Substitutions in an antibody Fv against an LprI family protein

The target is a lysozyme inhibitor LprI family protein from Escherichia, possibly a single domain of it: MQLRAQEQAKYEAEKQIERQAQLQPQKADNLDQSRMAFANADSDLSTVWSKLTPAKKKDLLPSQRQWIKTKDAMCGKVSMQGTDAEVKKMVDCQTQMTLSRIAFLRNQ

The starting Fv, with its heavy (HC) and light (LC) chains each numbered sequentially: VH: EVQLVESGGGLVKPGGSLKLSCTASGFTLGDHHTSWVRQTPEKRLEWVAFISKREGFSYYPDTVKGRFTISRDNAENTLYLQMSSLKSEDTAIYYCARLNTSDKSYWGLGTTLTVSS VL: DIQMTQSPSSLSASLGGRVTITCKASQDVYKNLAWYQHKPGKGPRLLIHYASTLQPGIPSRFSGSGSGRDYSFSISNLEPEDVATYYCLQGFGSYSFGAGTKLELK

In silico complex, binder last:
Amino acid sequence: MQLRAQEQAKYEAEKQIERQAQLQPQKADNLDQSRMAFANADSDLSTVWSKLTPAKKKDLLPSQRQWIKTKDAMCGKVSMQGTDAEVKKMVDCQTQMTLSRIAFLRNQ
Amino acid sequence: EVQLVESGGGLVKPGGSLKLSCTASGFTLGDHHTSWVRQTPEKRLEWVAFISKREGFSYYPDTVKGRFTISRDNAENTLYLQMSSLKSEDTAIYYCARLNTSDKSYWGLGTTLTVSS
Amino acid sequence: DIQMTQSPSSLSASLGGRVTITCKASQDVYKNLAWYQHKPGKGPRLLIHYASTLQPGIPSRFSGSGSGRDYSFSISNLEPEDVATYYCLQGFGSYSFGAGTKLELK
Repeated sequence: MQLRAQEQAKYEAEKQIERQAQLQPQKADNLDQSRMAFANADSDLSTVWSKLTPAKKKDLLPSQRQWIKTKDAMCGKVSMQGTDAEVKKMVDCQTQMTLSRIAFLRNQ
Repeated sequence: EVQLVESGGGLVKPGGSLKLSCTASGFTLGDHHTSWVRQTPEKRLEWVAFISKREGFSYYPDTVKGRFTISRDNAENTLYLQMSSLKSEDTAIYYCARLNTSDKSYWGLGTTLTVSS
Repeated sequence: DIQMTQSPSSLSASLGGRVTITCKASQDVYKNLAWYQHKPGKGPRLLIHYASTLQPGIPSRFSGSGSGRDYSFSISNLEPEDVATYYCLQGFGSYSFGAGTKLELK
């Protein structure tokens, strides 16, 4: 009973160490890359929005606000906490939706 | 008028350290993503550091990760690049820039780092 | 990191002529691609952003096109002031420059 519990704990600790050794450098690079892609897309969106005429902004503002709510519901909020993999999934989703919205706004 | 002025370049031996500065005027640094870019003697342009607006998330290519640190002083409106463990491959003209592929970008005139024995 | 393959590395062309430079990205960059002109002693000058949009004040003889991974840049009616090195820049994930194209006049 006690010996099996100690063996299981040792096994799980060894698997955790192995997982961390394999994942941390690659995972940090992948998340940081995704964060930079989102930072750039978000800045681009702000720029595209700022260059719309006042009339276009007024016309589009209700849909822009609804789009933000939809994006956060589908992807999770940018402030979300989690594992690097969970945060990366959210950030990539946010980026894809933001790129699609940029394309839409550039055609207005 | 937007301006970026780099300073702090010089001659350093391999393994040495140096801190570059970039003073901005005509805009608030913390409101924009900013970067350091270098031009090598072979005339290649290489991005070497990024810092995001407001919160200051930073990111680096693998070639400099762990050796270079970008930072921003909002009170002085100044961007920094702290470089350590310098190699001869780090010899370049270093520019601070507001890089953009969807709108205007702005660059300084550069400051030269030479890493030589 | 996203790799940018720029071709050719150098060009020699006559006044009034036309040249074309290409950049291929290792993955989709969603038109987050710019073209820069760089002359010695000056900071790089942005010519084109978002693949095809001319910067204010840039002559219409400069043009850009492309999407996905494949992008092109052209100069028509070449003038002496066009002697420079030209770079593409992708700004999607990280920043990556093409290796550059040195343009000279015959």

Every structure and binding outcome here is a prediction from a modeled interface, not a measurement.

The first mutant puts LC p.Tyr50Phe into CDR-L2 of the starting design, our template, and its complex is predicted to be about as tight. Either ring rests against target Arg106, so the hydroxyl seems dispensable, although the backbone of HC Ser102 loses its hydrogen bond to that arginine. The template keeps tyrosine.

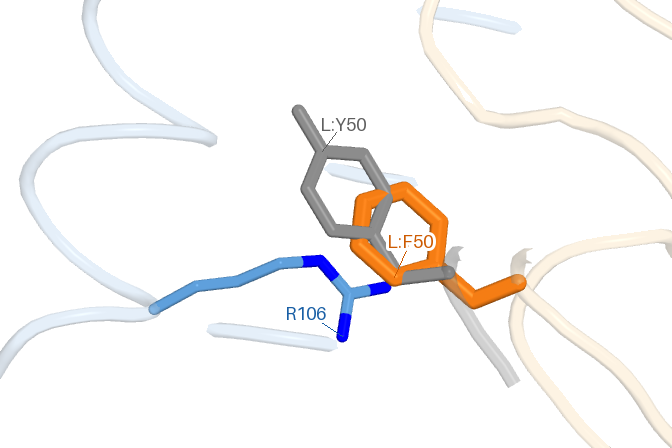
LC p.Tyr50Phe beside target Arg106, with the old side chain in gray, the new one in orange and the target in blue. Only one of the repeated predictions is pictured each time, with dashes for its possible hydrogen bonds; only those that persist from model to model count as bonds in the text.

With HC p.Tyr59Lys in CDR-H2, the modeled Fv seems to bind far less strongly than the template. Tyrosine lies across target Asp32, Gln33 and Met36, whereas the mutant cannot be placed reliably. A positive charge might look suited to the aspartate, but a flexible lysine probably cannot replace the ring's broad surface. The substitution is dropped.

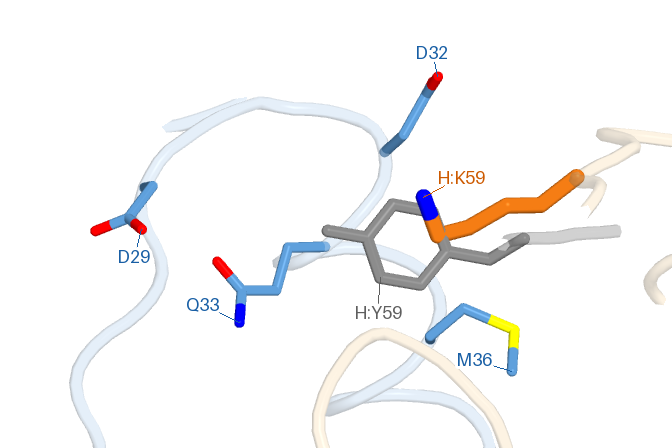
HC p.Tyr59Lys with target Asp29, Asp32, Gln33 and Met36.

The HC p.Asp103Lys mutant, in CDR-H3, is expected to bind less avidly than the template. Aspartate touches target Thr47 and forms a salt bridge with target Lys51. The mutant has no dependable structure, but reversing the charge presumably turns that attraction into repulsion. Aspartate stays.

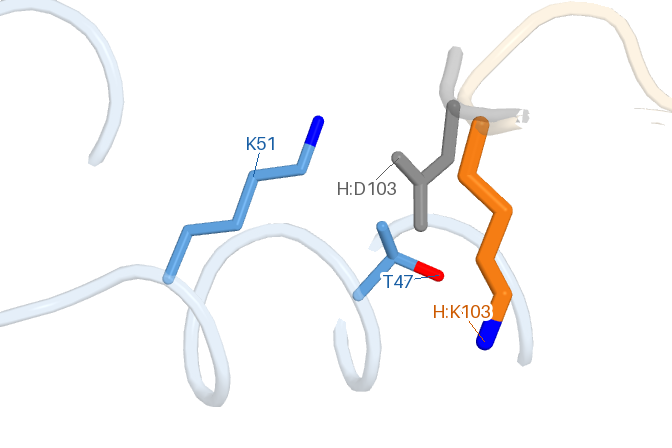
HC p.Asp103Lys with target Thr47 and Lys51.

In predicted binding, LC p.Tyr95Trp in CDR-L3 underperforms the template. Tyrosine contacts target Met36 and hydrogen-bonds to target Asn40. Tryptophan touches both but lacks that bond, the Fv shifts on the target, and HC Ser102 loses its backbone bond to target Arg106. The larger ring seems a poor exchange for a well-placed hydroxyl and is not kept.

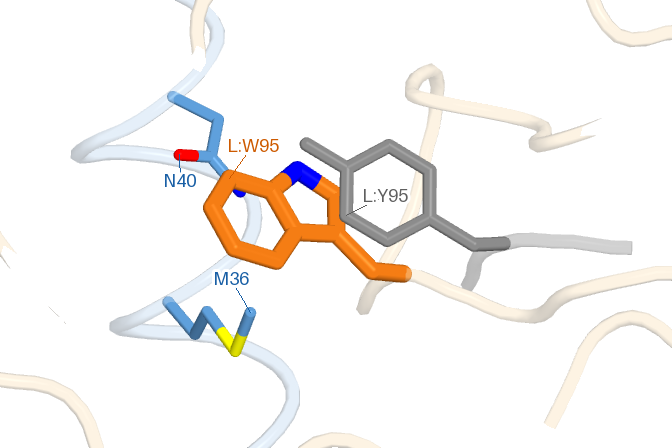
LC p.Tyr95Trp with target Met36 and Asn40.

For HC p.Phe50Ser in CDR-H2, computed binding is far worse than the template's. Phenylalanine presses against target Met36, whose flexible, sulfur-containing side chain suits aromatic neighbors. Serine gives no convincing bound arrangement, plausibly because it leaves a polar gap in the cluster of rings around that methionine. Phenylalanine remains.

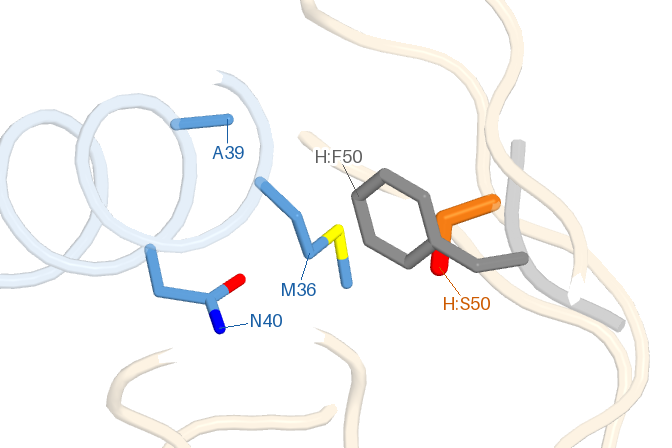
HC p.Phe50Ser with target Met36, Ala39 and Asn40.

In this model, LC p.Phe92Asn in CDR-L3 appears to leave the Fv far worse at binding than the template. Phenylalanine covers a largely nonpolar patch formed by target Ala37, Thr95 and Leu99. The mutant's contacts are uncertain, but a small amide would probably cover less of this patch and be costly to remove from water. It is discarded.

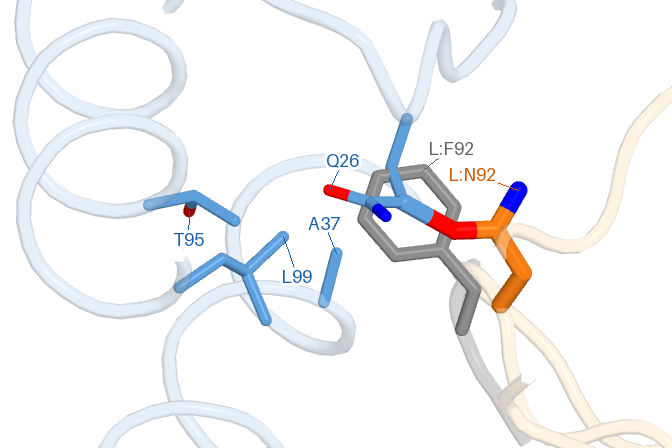
LC p.Phe92Asn with target Gln26, Ala37, Thr95 and Leu99.

The complex with LC p.Gly93Tyr, also in CDR-L3, is predicted to be about as tight as the template's. Glycine only grazes target Gln33, Met36, Ala37 and Asn40, and tyrosine merely brushes the first three. Meanwhile LC Tyr30 loses contact with target Leu99, and LC Phe92 with target Thr95. The added ring apparently finds little to hold, and glycine stays.

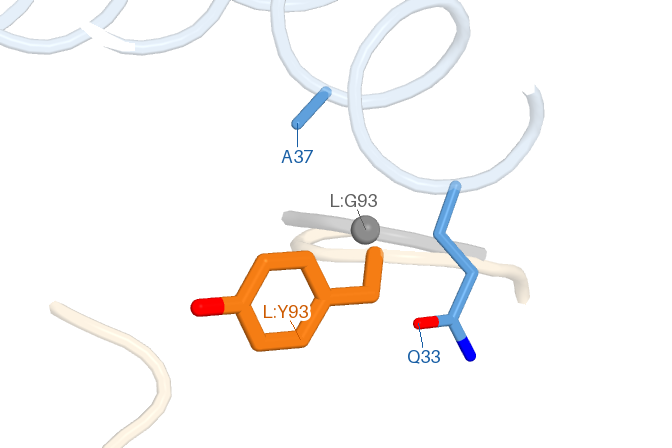
LC p.Gly93Tyr with target Gln33 and Ala37.

It seems from the model that HC p.Phe50Tyr binds far less strongly than the template. The original ring contacts target Met36, and adding just a hydroxyl leaves no trustworthy complex. The cause cannot be seen directly, but the site may lack room or a bonding partner for a polar tip. The template is unchanged.

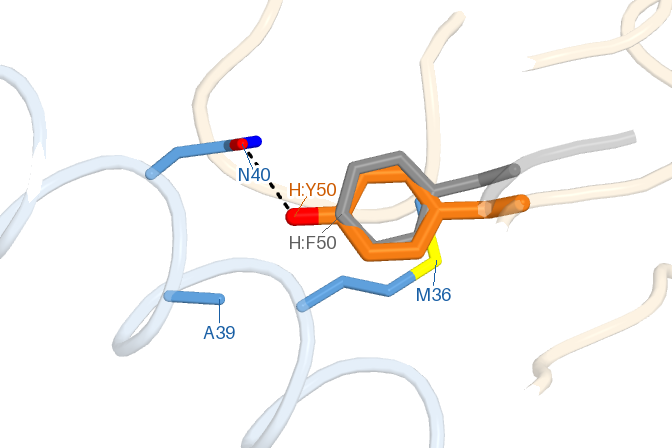
HC p.Phe50Tyr with target Met36, Ala39 and Asn40.

The HC p.Thr101Ser mutant, in CDR-H3, is expected to bind more avidly than the template. Threonine makes no consistent contact, while serine hydrogen-bonds to target Asp44. Next door, HC Ser102 gains contact with target Thr47 and bonds to target Arg106 through its side chain instead of its backbone. Removing the methyl branch may let the loop settle against the target helix. This mutant becomes the template.

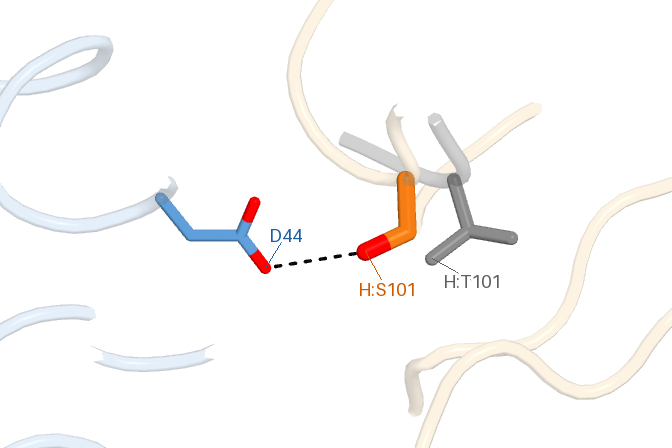
HC p.Thr101Ser with target Asp44.

The computed binding of HC p.Phe50Trp falls short of the new template's. Tryptophan keeps the contact with target Met36 and adds target Ala39. However, HC Phe57 loses target Asp32 and Met36, and HC Ser102 loses its bond to target Arg106. With serine, tyrosine and tryptophan all faring worse, this site seems to need both the size and the nonpolar character of phenylalanine, which is retained.

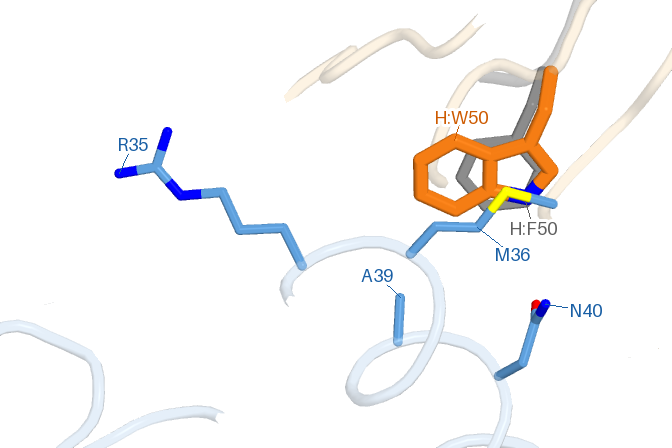
HC p.Phe50Trp with target Arg35, Met36, Ala39 and Asn40.

For LC p.Asn32Arg in CDR-L1, predicted binding is better than the template's. Asparagine scarcely reaches target Asp44 and Leu99. The longer arginine forms a salt bridge with the first and leans on the second, so its charged tip and hydrocarbon stem appear to suit this mixed surface. Elsewhere, HC His33 gains contact with target Ser43, and hydrogen bonds form from HC Tyr59 to target Gln33 and from LC Thr53 to target Arg106. The substitution joins the template.

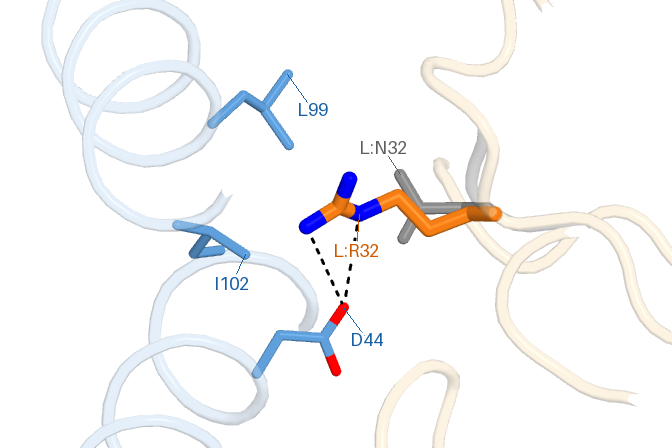
LC p.Asn32Arg with target Asp44, Leu99 and Ile102.

In this model, LC p.Tyr30Leu in CDR-L1 leaves the Fv worse at binding than the template. Tyrosine lies against target Gln96 and Leu99 and hydrogen-bonds to the glutamine, while leucine keeps only target Leu99. Other contacts also go, including that of LC Arg32 with target Leu99. A new salt bridge from HC Lys53 to target Asp42 and new CDR-L3 backbone bonds to target Asn40 apparently do not compensate. Tyrosine stays.

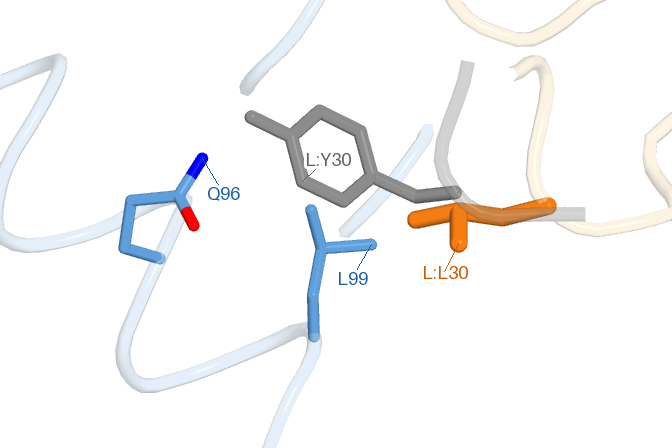
LC p.Tyr30Leu with target Gln96 and Leu99.

The complex with HC p.Tyr59Phe is predicted to be about as tight as the template's. On the target, the ring keeps Asp32 and Met36, gains Arg35, and gives up Gln33 along with its hydrogen bond. HC Phe57 loses its contacts on this stretch, while HC Lys53 reaches target Ser43. Set beside the lysine mutant, this suggests that the ring matters more than its hydroxyl. The template is unchanged.

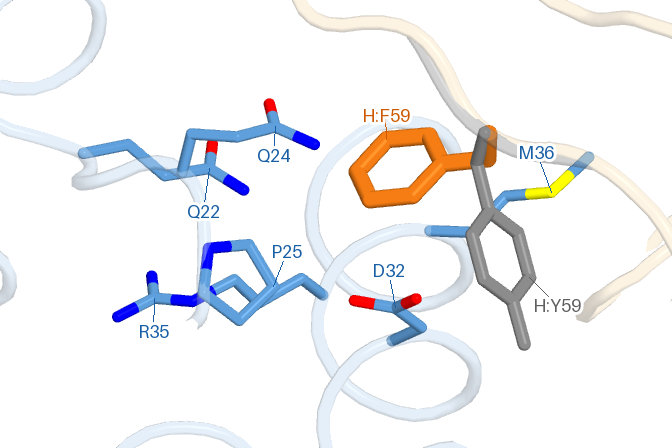
HC p.Tyr59Phe near target Asp32, Arg35 and Met36, with the old binder overlaid on the new pose.

With LC p.Phe92Tyr, the modeled Fv seems to bind about as strongly as the template. Tyrosine still covers target Ala37 and Leu99 but loses target Thr95, and the backbone of LC Gly93 gains a bond to target Asn40. Unlike HC position 50, this site appears to accept a hydroxyl on its ring. With no clear gain, phenylalanine remains.

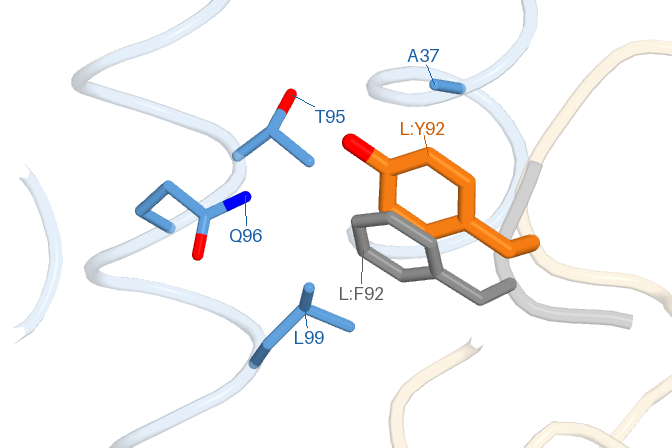
LC p.Phe92Tyr with target Ala37, Thr95, Gln96 and Leu99.

The LC p.Tyr30Ser mutant is expected to bind far less avidly than the template. Serine loses tyrosine's hold on target Gln96 and hardly meets target Leu99. HC His33, LC Thr53 and LC Phe92 also lose their links to target Ser43, Arg106 and Ala37, respectively. The decline from tyrosine through leucine to serine suggests that bulk and reach matter here, and that a hydroxyl alone is insufficient. Serine is not adopted.

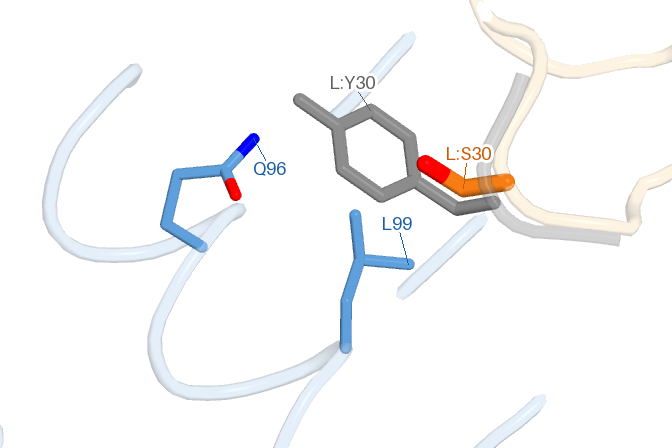
LC p.Tyr30Ser with target Gln96 and Leu99.

In predicted binding, LC p.Ser94Tyr in CDR-L3 outperforms the template. Serine only skims target Met36, whereas tyrosine spreads over target Asp32, Gln33 and Met36. HC Tyr59 gains target Arg35 and the backbone of LC Asp1 bonds to target Gln33, while HC Phe57 gives up target Asp32, Arg35 and Met36. The new ring probably helps because it lies against the helix, which tyrosine at LC position 93 only brushes. It is carried into the template.

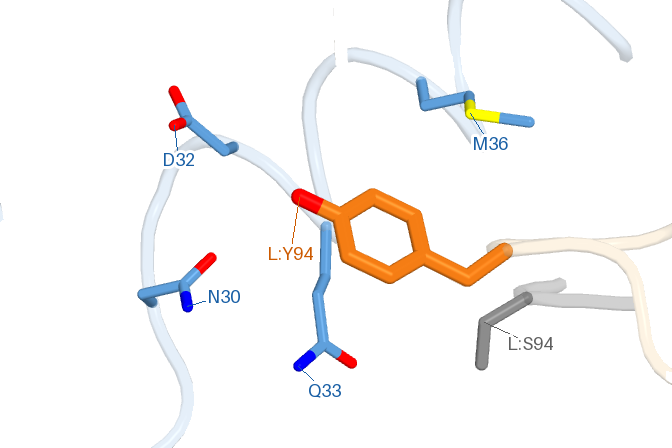
LC p.Ser94Tyr with target Asn30, Asp32, Gln33 and Met36.

For HC p.Ser101Asn, computed binding is roughly equal to the template's. In this template serine has only a faint contact with target Asp44, and asparagine sits more firmly against it. HC Gly56 gains a backbone bond to target Arg19 and HC Tyr59 meets target Gln22, but LC Phe92 loses target Thr95. Either small polar residue seems to serve, perhaps because neither branches next to the backbone as threonine does. Serine stays.

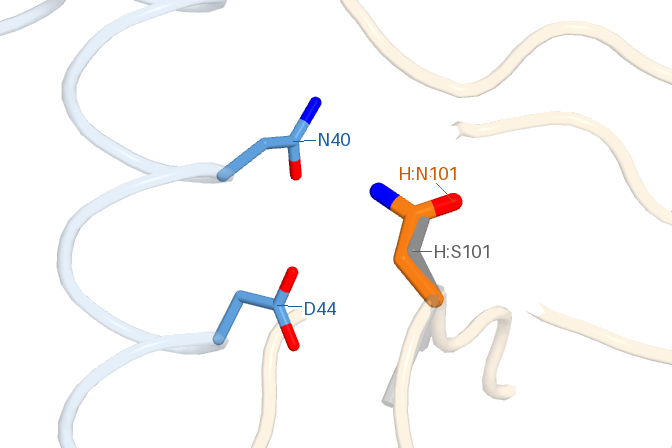
HC p.Ser101Asn near target Asn40 and Asp44, with the old binder overlaid on the new pose.

In this model, HC p.Ser102Gln in CDR-H3 leaves binding about level with the template's. Both residues touch target Asp44 and Thr47 and bond through the backbone to target Lys51. Glutamine adds target Val48 and a hydrogen bond to target Arg106, and HC Ser101 bonds to target Asp44. These gains may be offset as HC Asp103, LC Tyr30 and LC Arg32 lose packing against target Thr47, Gln96 and Leu99, respectively. The substitution is not kept.

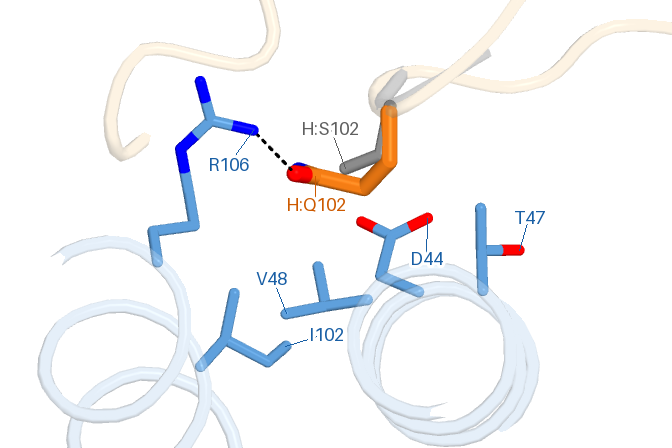
HC p.Ser102Gln near target Asp44, Thr47, Val48, Ile102 and Arg106, with the old binder overlaid on the new pose.

The best design combines HC p.Thr101Ser, LC p.Asn32Arg and LC p.Ser94Tyr. Its interface is modeled with confidence, and it is predicted to bind far better than the starting Fv.

Its sequence is: VH: EVQLVESGGGLVKPGGSLKLSCTASGFTLGDHHTSWVRQTPEKRLEWVAFISKREGFSYYPDTVKGRFTISRDNAENTLYLQMSSLKSEDTAIYYCARLNSSDKSYWGLGTTLTVSS VL: DIQMTQSPSSLSASLGGRVTITCKASQDVYKRLAWYQHKPGKGPRLLIHYASTLQPGIPSRFSGSGSGRDYSFSISNLEPEDVATYYCLQGFGYYSFGAGTKLELK

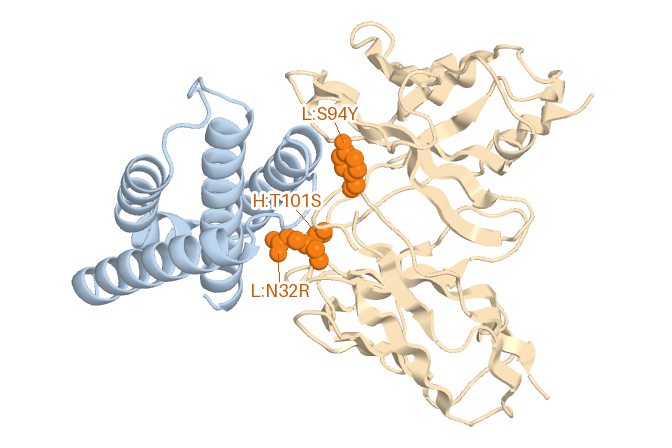
The whole final complex, with the target in pale blue, the binder in pale orange and the side chains that differ from the start as orange spheres.

The predictions favor a binder that surrounds target Met36 with aromatic rings, here HC Trp47, Phe50 and Tyr59 together with LC Tyr94 and Tyr95. HC position 50 prefers phenylalanine to every alternative tried, while HC position 59 takes tyrosine or phenylalanine. LC position 95 favors tyrosine, which joins the LC Gly91 backbone in bonding to target Asn40. A second patch, around target Leu99, also favors rings: phenylalanine or tyrosine at LC position 92, and at LC position 30 a tyrosine that reaches target Gln96.

Beside these patches, the predictions favor complementary charges, with LC Arg32 facing target Asp44 and HC Asp103 facing target Lys51, along with serine or asparagine at HC position 101. They disfavor replacing the central rings with small or charged residues, enlarging HC position 50 or LC position 95 to tryptophan, adding a hydroxyl to HC Phe50, and reversing the charge of HC Asp103. Extra bulk brings no predicted benefit at LC position 93 or HC position 102, and is favored where it turns a marginal contact into a firm, chemically suitable one at LC positions 32 and 94.